# Side-chain swaps in a minibinder against a Rhodobacterales VWFA domain-containing protein

An asparagine on a target loop, met by both a helix and a strand of the binder, marks this site on a VWFA domain-containing protein from Rhodobacterales. The binder is a 67-residue minibinder. All structures and outcomes here are computed predictions, plausible but never checked by measurement.

Target sequence, possibly one domain of the protein: MLRRALALIALTATGAQADPCRLALVLGLDVSGSVDGAEYRAQLDGLATALTNPEVQAALLARPGAPVALSVFEWSGPDYQRPVLPWTELTGPRQIADAAEQIARTPRGTAPLSTAVGAAMAHGYSTLAQRPDCGRQVLDLSADGTSNTGPRPRDLPEPRAGMTVNALLVGDAPGLEDWFRTQVIRGPRAFIERADSYEDYGAAMRRKLLREISPMLLGAR

Starting binder: MITREEFINELYKVYFEYKEKYPNKKFYLFFKKEFLDGGKKLRLTAVLYIKENGKWIVLQKWQNIFS

This is the structural model for those sequences.
Amino acid sequence: MLRRALALIALTATGAQADPCRLALVLGLDVSGSVDGAEYRAQLDGLATALTNPEVQAALLARPGAPVALSVFEWSGPDYQRPVLPWTELTGPRQIADAAEQIARTPRGTAPLSTAVGAAMAHGYSTLAQRPDCGRQVLDLSADGTSNTGPRPRDLPEPRAGMTVNALLVGDAPGLEDWFRTQVIRGPRAFIERADSYEDYGAAMRRKLLREISPMLLGAR
Amino acid sequence: MITREEFINELYKVYFEYKEKYPNKKFYLFFKKEFLDGGKKLRLTAVLYIKENGKWIVLQKWQNIFS
């Protein structure tokens, strides 16, 4: 009797087990030589502020049974990828606040000056591969420059199962957007978000997070 | 004689010197990779830009070939 009741509940709740995690989101923050100490701090503070924004929190918590999982790393040269936030399930306002605090309090490490976008992508792919339980997988890279070392992004093995790579680009350096569009952006509904400077990073990150977490909230235009 | 990483690091020293000397100006250090000789060699071109009147203007260029 109990086993038949479980089977009937499972059949009537066909969508209940679809995604125990609806989104695995990996954020990679550029900390290469073009990013000075104030800009480093503005990135981390801007991300923390964006996470605690009321609209972002509402989007993060919109499906209580299917949370968003967040992981954050910083990167520069081919062998430099440092965790900022390990995989964290954003299940309530307190969990979001704790994640934001951990991000905001991260001290800058000693990072190589070079910029290896392909190595950052490979690291992000490997990190997302740890969360096959999530319905969507998104890698989001912040950068203010193109790659100068490491593997080419387009030479990387193609990630399978509809993984998306988005970017937040800071400033208007020559060829920056075109390079990211041709080398980095990929997968369903992939996009580039822009910040005019690191002073605008928080606002740009808020818009980017809203679009990544709930594409329907932004009209997917 | 010089490695790719040493080349990049030396050019960032130049970039930092310009930023320190002209703190109210915007600079950008760009690198372009070109594969030569069937992929056996890499040409790395570096361009230092300064922003003047809303436009990026070439200030200096460097180039090196690596095997």

That asparagine is Asn148. The binder's first helix lies along target Thr149, Asn148, Ser114, Leu113, Gly33 and Asp36, while its strands cover the loops around target Gly145 and Pro174. Each candidate is made from, and compared with, the working design, meaning the best design so far.

## 1. Lys33Gln

Lys33Gln on the binder: predicted binding sharply up against the starting design. On the first strand, lysine hydrogen-bonds to the backbone of target Gly150, whereas glutamine rests against target Asn148. Binder Phe31 gains a backbone hydrogen bond to target Thr146, and binder Glu5 loses its bond to target Thr149. The shorter, neutral side chain may let the strand settle closer to the loop. This candidate becomes the working design.

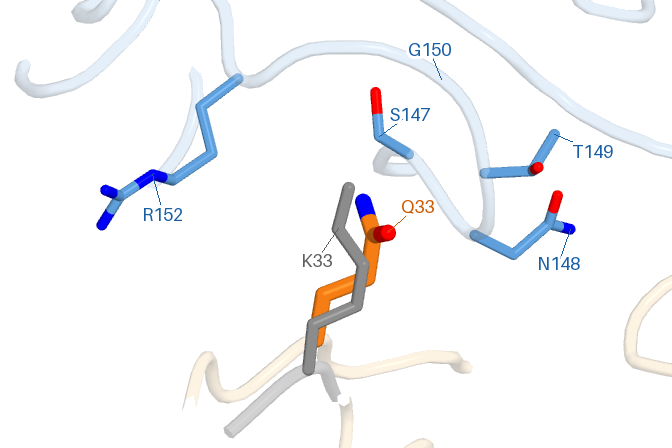
Lys33Gln, with the old side chain in gray, the new one in orange, and target Ser147, Asn148, Thr149, Gly150 and Arg152 in blue. These views use one predicted model apiece and draw its polar contacts as dashes; some don't hold up in repeat predictions, and the text doesn't count them.

## 2. Tyr12Trp

The binder is modified by Tyr12Trp, and its predicted affinity falls steeply. Tyrosine on the first helix fits against target Gly33 and Leu113. With tryptophan the binder cannot be placed reliably, so there are no new contacts to read. The larger double ring may simply not fit. Tyrosine stays.

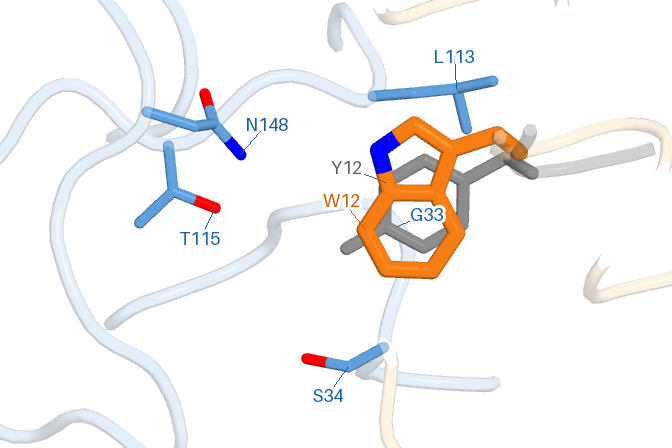
Tyr12Trp beside target Gly33, Ser34, Leu113, Thr115 and Asn148.

## 3. Glu5Met

With Glu5Met, modelled binding weakens. Glutamate, early in the first helix, hydrogen-bonds to target Ser114. Methionine still touches that serine but makes no such bond, which suggests that nonpolar contact is a poor substitute for a polar partner here. The swap is dropped.

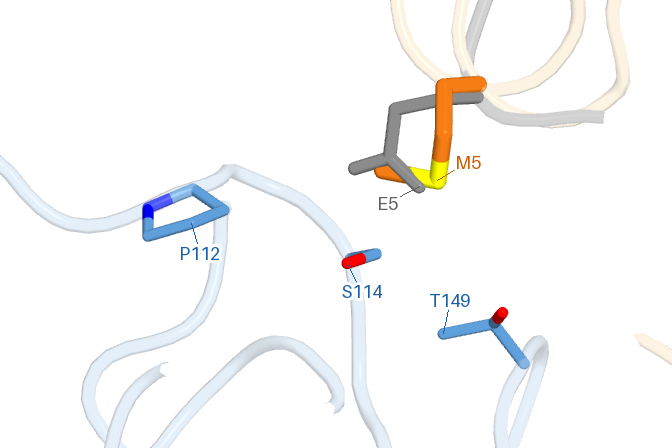
Glu5Met with target Pro112, Ser114 and Thr149.

## 4. Phe16Tyr/Phe30Met/Leu42Val

Phe16Tyr/Phe30Met/Leu42Val on the binder: predicted binding up against the working design. On the helix, Phe16 leans on target Leu113, while tyrosine, with its added hydroxyl, hydrogen-bonds to the backbone of target Gly33 and meets Asp36. On the first strand, Phe30 only grazes target Thr146 and Pro174, while flexible methionine settles against Thr146 and Ala173. Position 42, on the second strand, has no lasting target contact with either side chain.

Elsewhere, binder Asn9 reaches target Leu113 and binder Tyr12 reaches target Ser34. Binder Tyr28 trades contact with target Gly145 and Pro174 for a hydrogen bond to the Asp144 backbone. No single swap can be credited, and all three are carried forward.

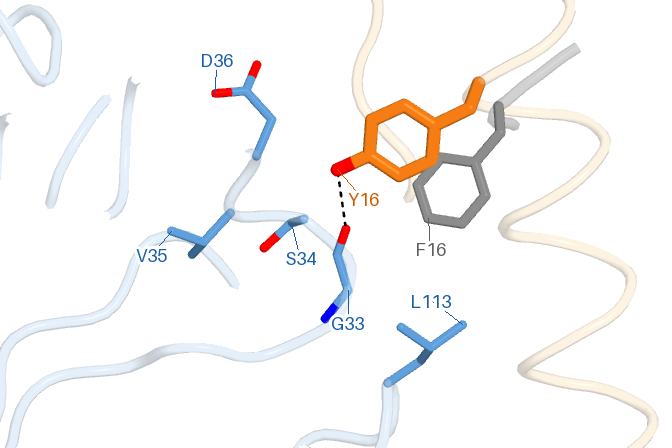
Phe16Tyr among target Gly33, Ser34, Val35, Asp36 and Leu113.

## 5. Tyr28Ser

The binder takes Tyr28Ser, and its computed affinity rises. Tyrosine on the first strand lies against target Asp144 and Ala173 and bonds to the Asp144 backbone, whereas serine merely brushes Ala173. Binder Met30 shifts from target Thr146 to Gly145, and binder Trp56 picks up target Ala173. Removing the ring may let its neighbours seat better, outweighing the lost bond. Ser28 joins the working design.

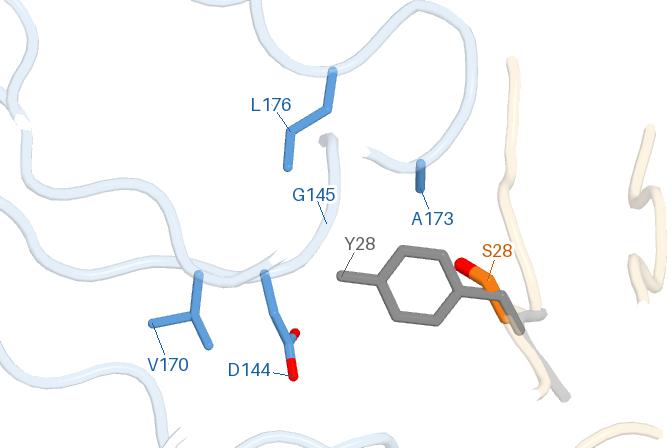
Tyr28Ser near target Asp144, Gly145, Val170, Ala173 and Leu176.

## 6. Phe35Asp

With Phe35Asp, predicted binding holds steady. The first-strand ring lies against target Arg152, and aspartate forms a salt bridge with it instead. Binder Met30 gains target Thr146 and binder Gln33 gains Arg152, but binder Ile8 loses target Leu113. The cost of stripping water from the charges may offset the new bridge. Phe35 is kept.

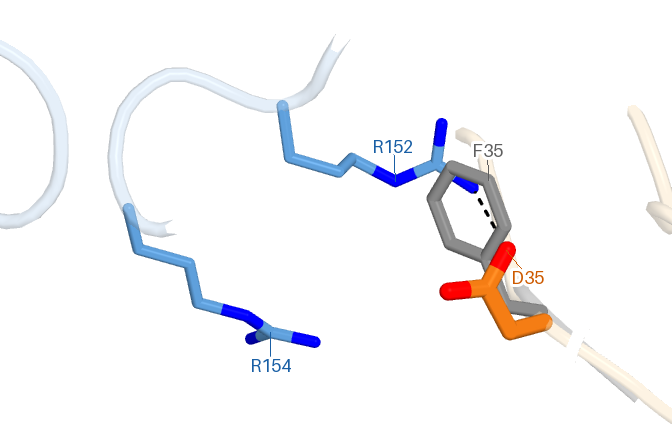
Phe35Asp facing target Arg152 and Arg154.

## 7. Phe35Tyr

Phe35Tyr on the binder: expected binding level with the working design. Either ring rests on target Arg152, and no other contact changes. The added hydroxyl appears to find no partner, and the swap is not adopted.

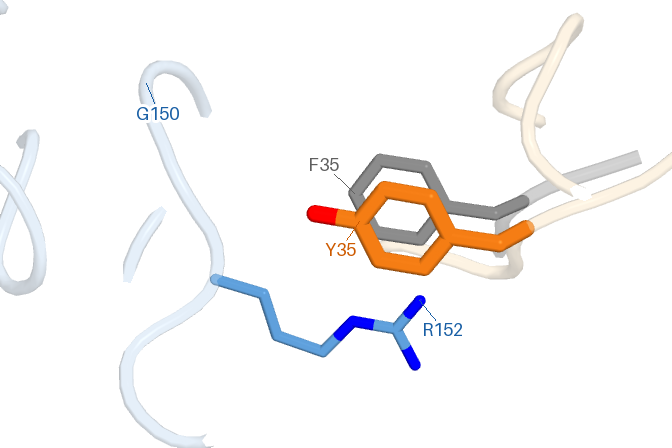
Phe35Tyr with target Gly150 and Arg152.

## 8. Phe31Leu

Phe31Leu alters the binder, and its predicted affinity falls. Both first-strand residues make a backbone hydrogen bond to target Thr146 and touch Asn148, and binder Gln33 even gains target Thr149. These contacts do not explain the drop, though a flat ring may cover the asparagine's amide better than branched leucine does. Phe31 stays.

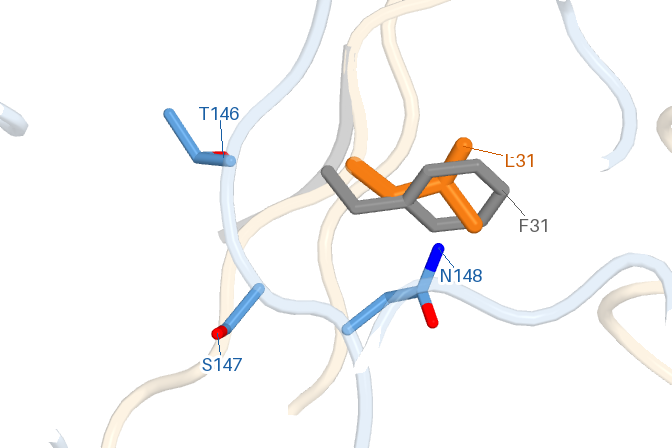
Phe31Leu alongside target Thr146, Ser147 and Asn148.

## 9. Asn9Glu

With Asn9Glu, modelled binding is essentially unchanged. This helix position touches target Leu113 before and after. Leucine offers a charged group nothing to pair with, so the carboxylate probably adds little. The working design keeps asparagine.

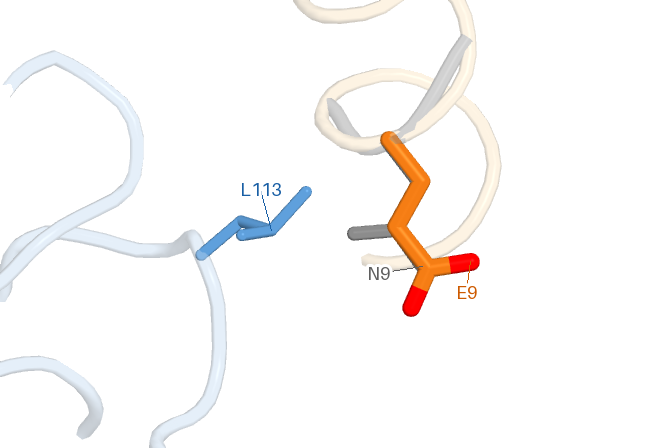
Asn9Glu next to target Leu113.

## 10. Asn9Leu

Asn9Leu on the binder: predicted binding flat against the working design. Leucine is a natural match for target Leu113, yet it only repeats the contact asparagine makes. Neutral polar, charged and nonpolar side chains all fare alike, suggesting that position 9 is peripheral. The swap is set aside.

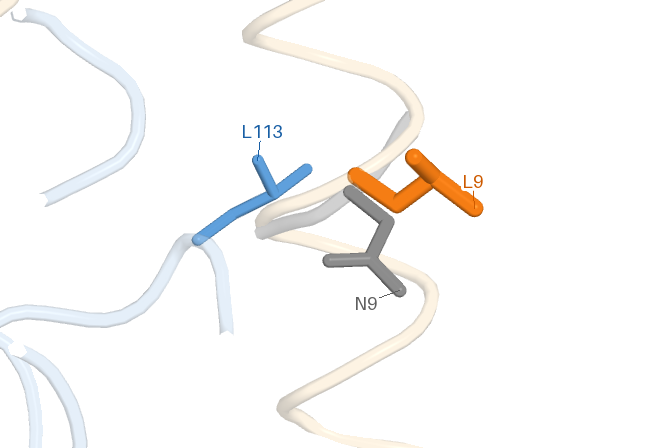
Asn9Leu next to target Leu113.

## 11. Tyr16Thr

The binder receives Tyr16Thr, and its computed affinity holds steady. Threonine gives up the hydrogen bond to the target Gly33 backbone and the contact with Asp36, and only skims Gly33. Meanwhile binder Tyr12 gains hydrogen bonds to target Thr115 and Asn148, binder Tyr15 meets target Ser34, and binder Ile8 loses target Leu113. The helix seems to compensate through neighbouring residues. Tyr16 is retained.

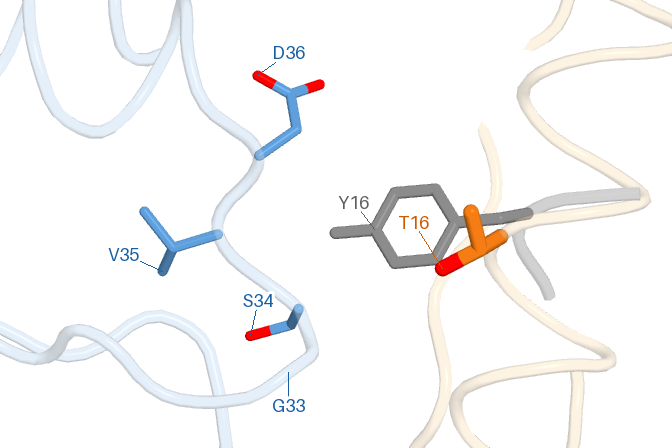
Tyr16Thr beside target Gly33, Ser34, Val35 and Asp36.

## 12. Tyr12Phe

With Tyr12Phe, predicted binding stays about the same. Phenylalanine keeps the contacts with target Gly33, Ser34 and Leu113, though binder Ile8 slips off Leu113. Read alongside the tryptophan candidate, this suggests that ring size matters here and the hydroxyl is dispensable. Tyr12 remains.

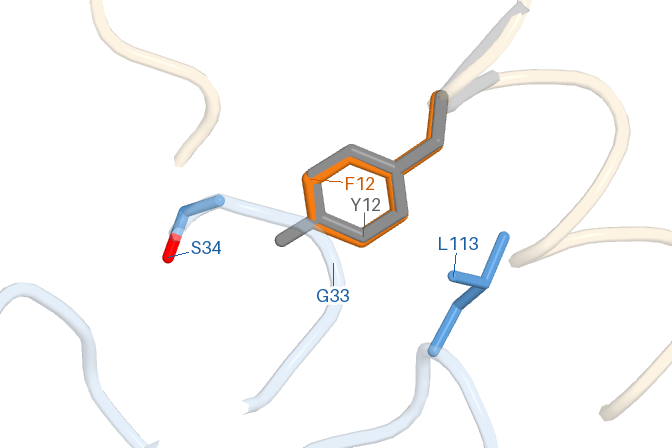
Tyr12Phe with target Gly33, Ser34 and Leu113.

## 13. Arg4His

Arg4His on the binder: modelled binding on a par with the working design. Near the start of the helix, arginine touches and hydrogen-bonds to target Thr149. Histidine still touches it but bonds to the backbone of target Asn148. Binder Met30 adds target Thr146, and binder Gln33 adds target Ser147 and Thr149. One polar link to this loop appears to stand in for another. Arg4 is kept.

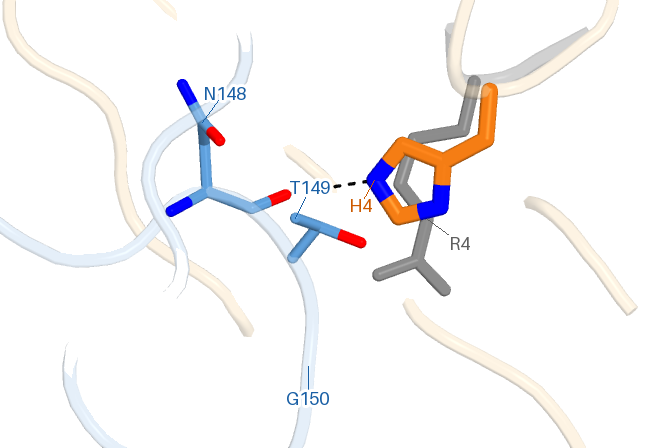
Arg4His near target Asn148, Thr149 and Gly150.

## 14. Ile8His

The binder is changed by Ile8His, and its expected affinity falls. From the helix, isoleucine nestles among target Leu113, Ser114 and Asn148, while histidine reaches only Ser114 and Asn148. Target Thr149 loses its packing with binder Arg4 and gains binder Gln33. A flat, polar ring probably fills this space less well than a branched hydrocarbon. Ile8 stays.

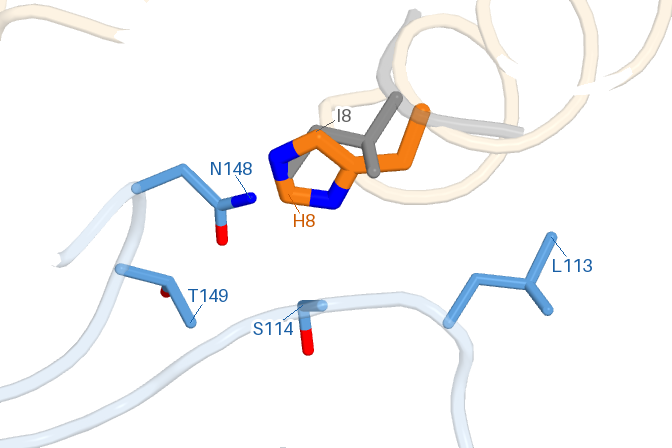
Ile8His among target Leu113, Ser114, Asn148 and Thr149.

## 15. Tyr49Gln

With Tyr49Gln, predicted binding holds steady. On the second strand, glutamine lies against target Pro174 as tyrosine does, and binder Met30 gains target Thr146. Aromatic rings often pair well with proline, but this contact seems not to need one. The swap is not carried forward.

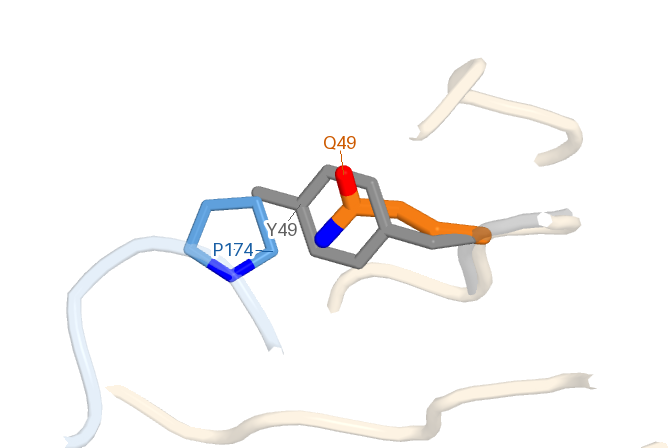
Tyr49Gln against target Pro174.

## The final design

Candidate 5 is the best overall. It carries Phe16Tyr/Tyr28Ser/Phe30Met/Lys33Gln/Leu42Val, has a confidently modelled interface, and is predicted to bind far better than the start.

Final binder: MITREEFINELYKVYYEYKEKYPNKKFSLMFKQEFLDGGKKVRLTAVLYIKENGKWIVLQKWQNIFS

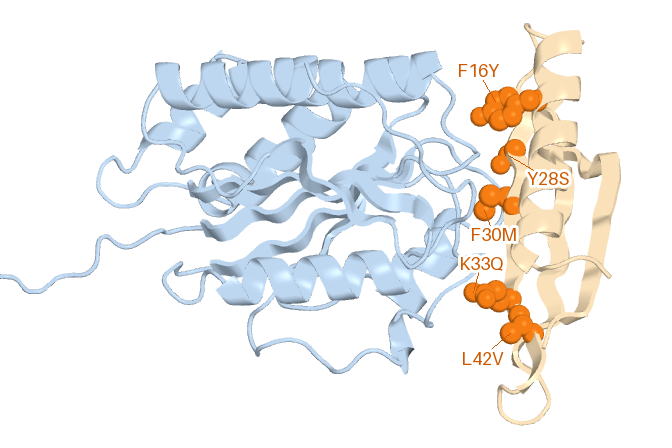
The whole final complex, with the target pale blue, the binder pale orange and the side chains that differ from the start as orange spheres.

## What this target wants from a binder

The predictions favor close nonpolar cover of target Asn148 and Leu113: a branched hydrocarbon at binder position 8, a single aromatic ring at 12 and phenylalanine at 31. Beside these, they favor glutamate at 5 to bond with target Ser114, and glutamine over lysine at 33, the swap with the largest gain. A small residue is preferred at 28, in a design with methionine at 30.

Binder positions 4, 9, 16, 35 and 49 tolerate the single swaps tried. Binder Lys19 and Lys51 form salt bridges with target Asp36 and Asp172 respectively, and binder Trp56 engages target Asp172 to Pro174, but no candidate tests their worth.

The predictions argue against tryptophan at 12, histidine at 8, leucine at 31, methionine at 5 and tyrosine at 28. Across these mostly loop surfaces, fit appears to matter as much as polar bonding, since a new salt bridge can bring no predicted gain and giving up a hydrogen bond can accompany one.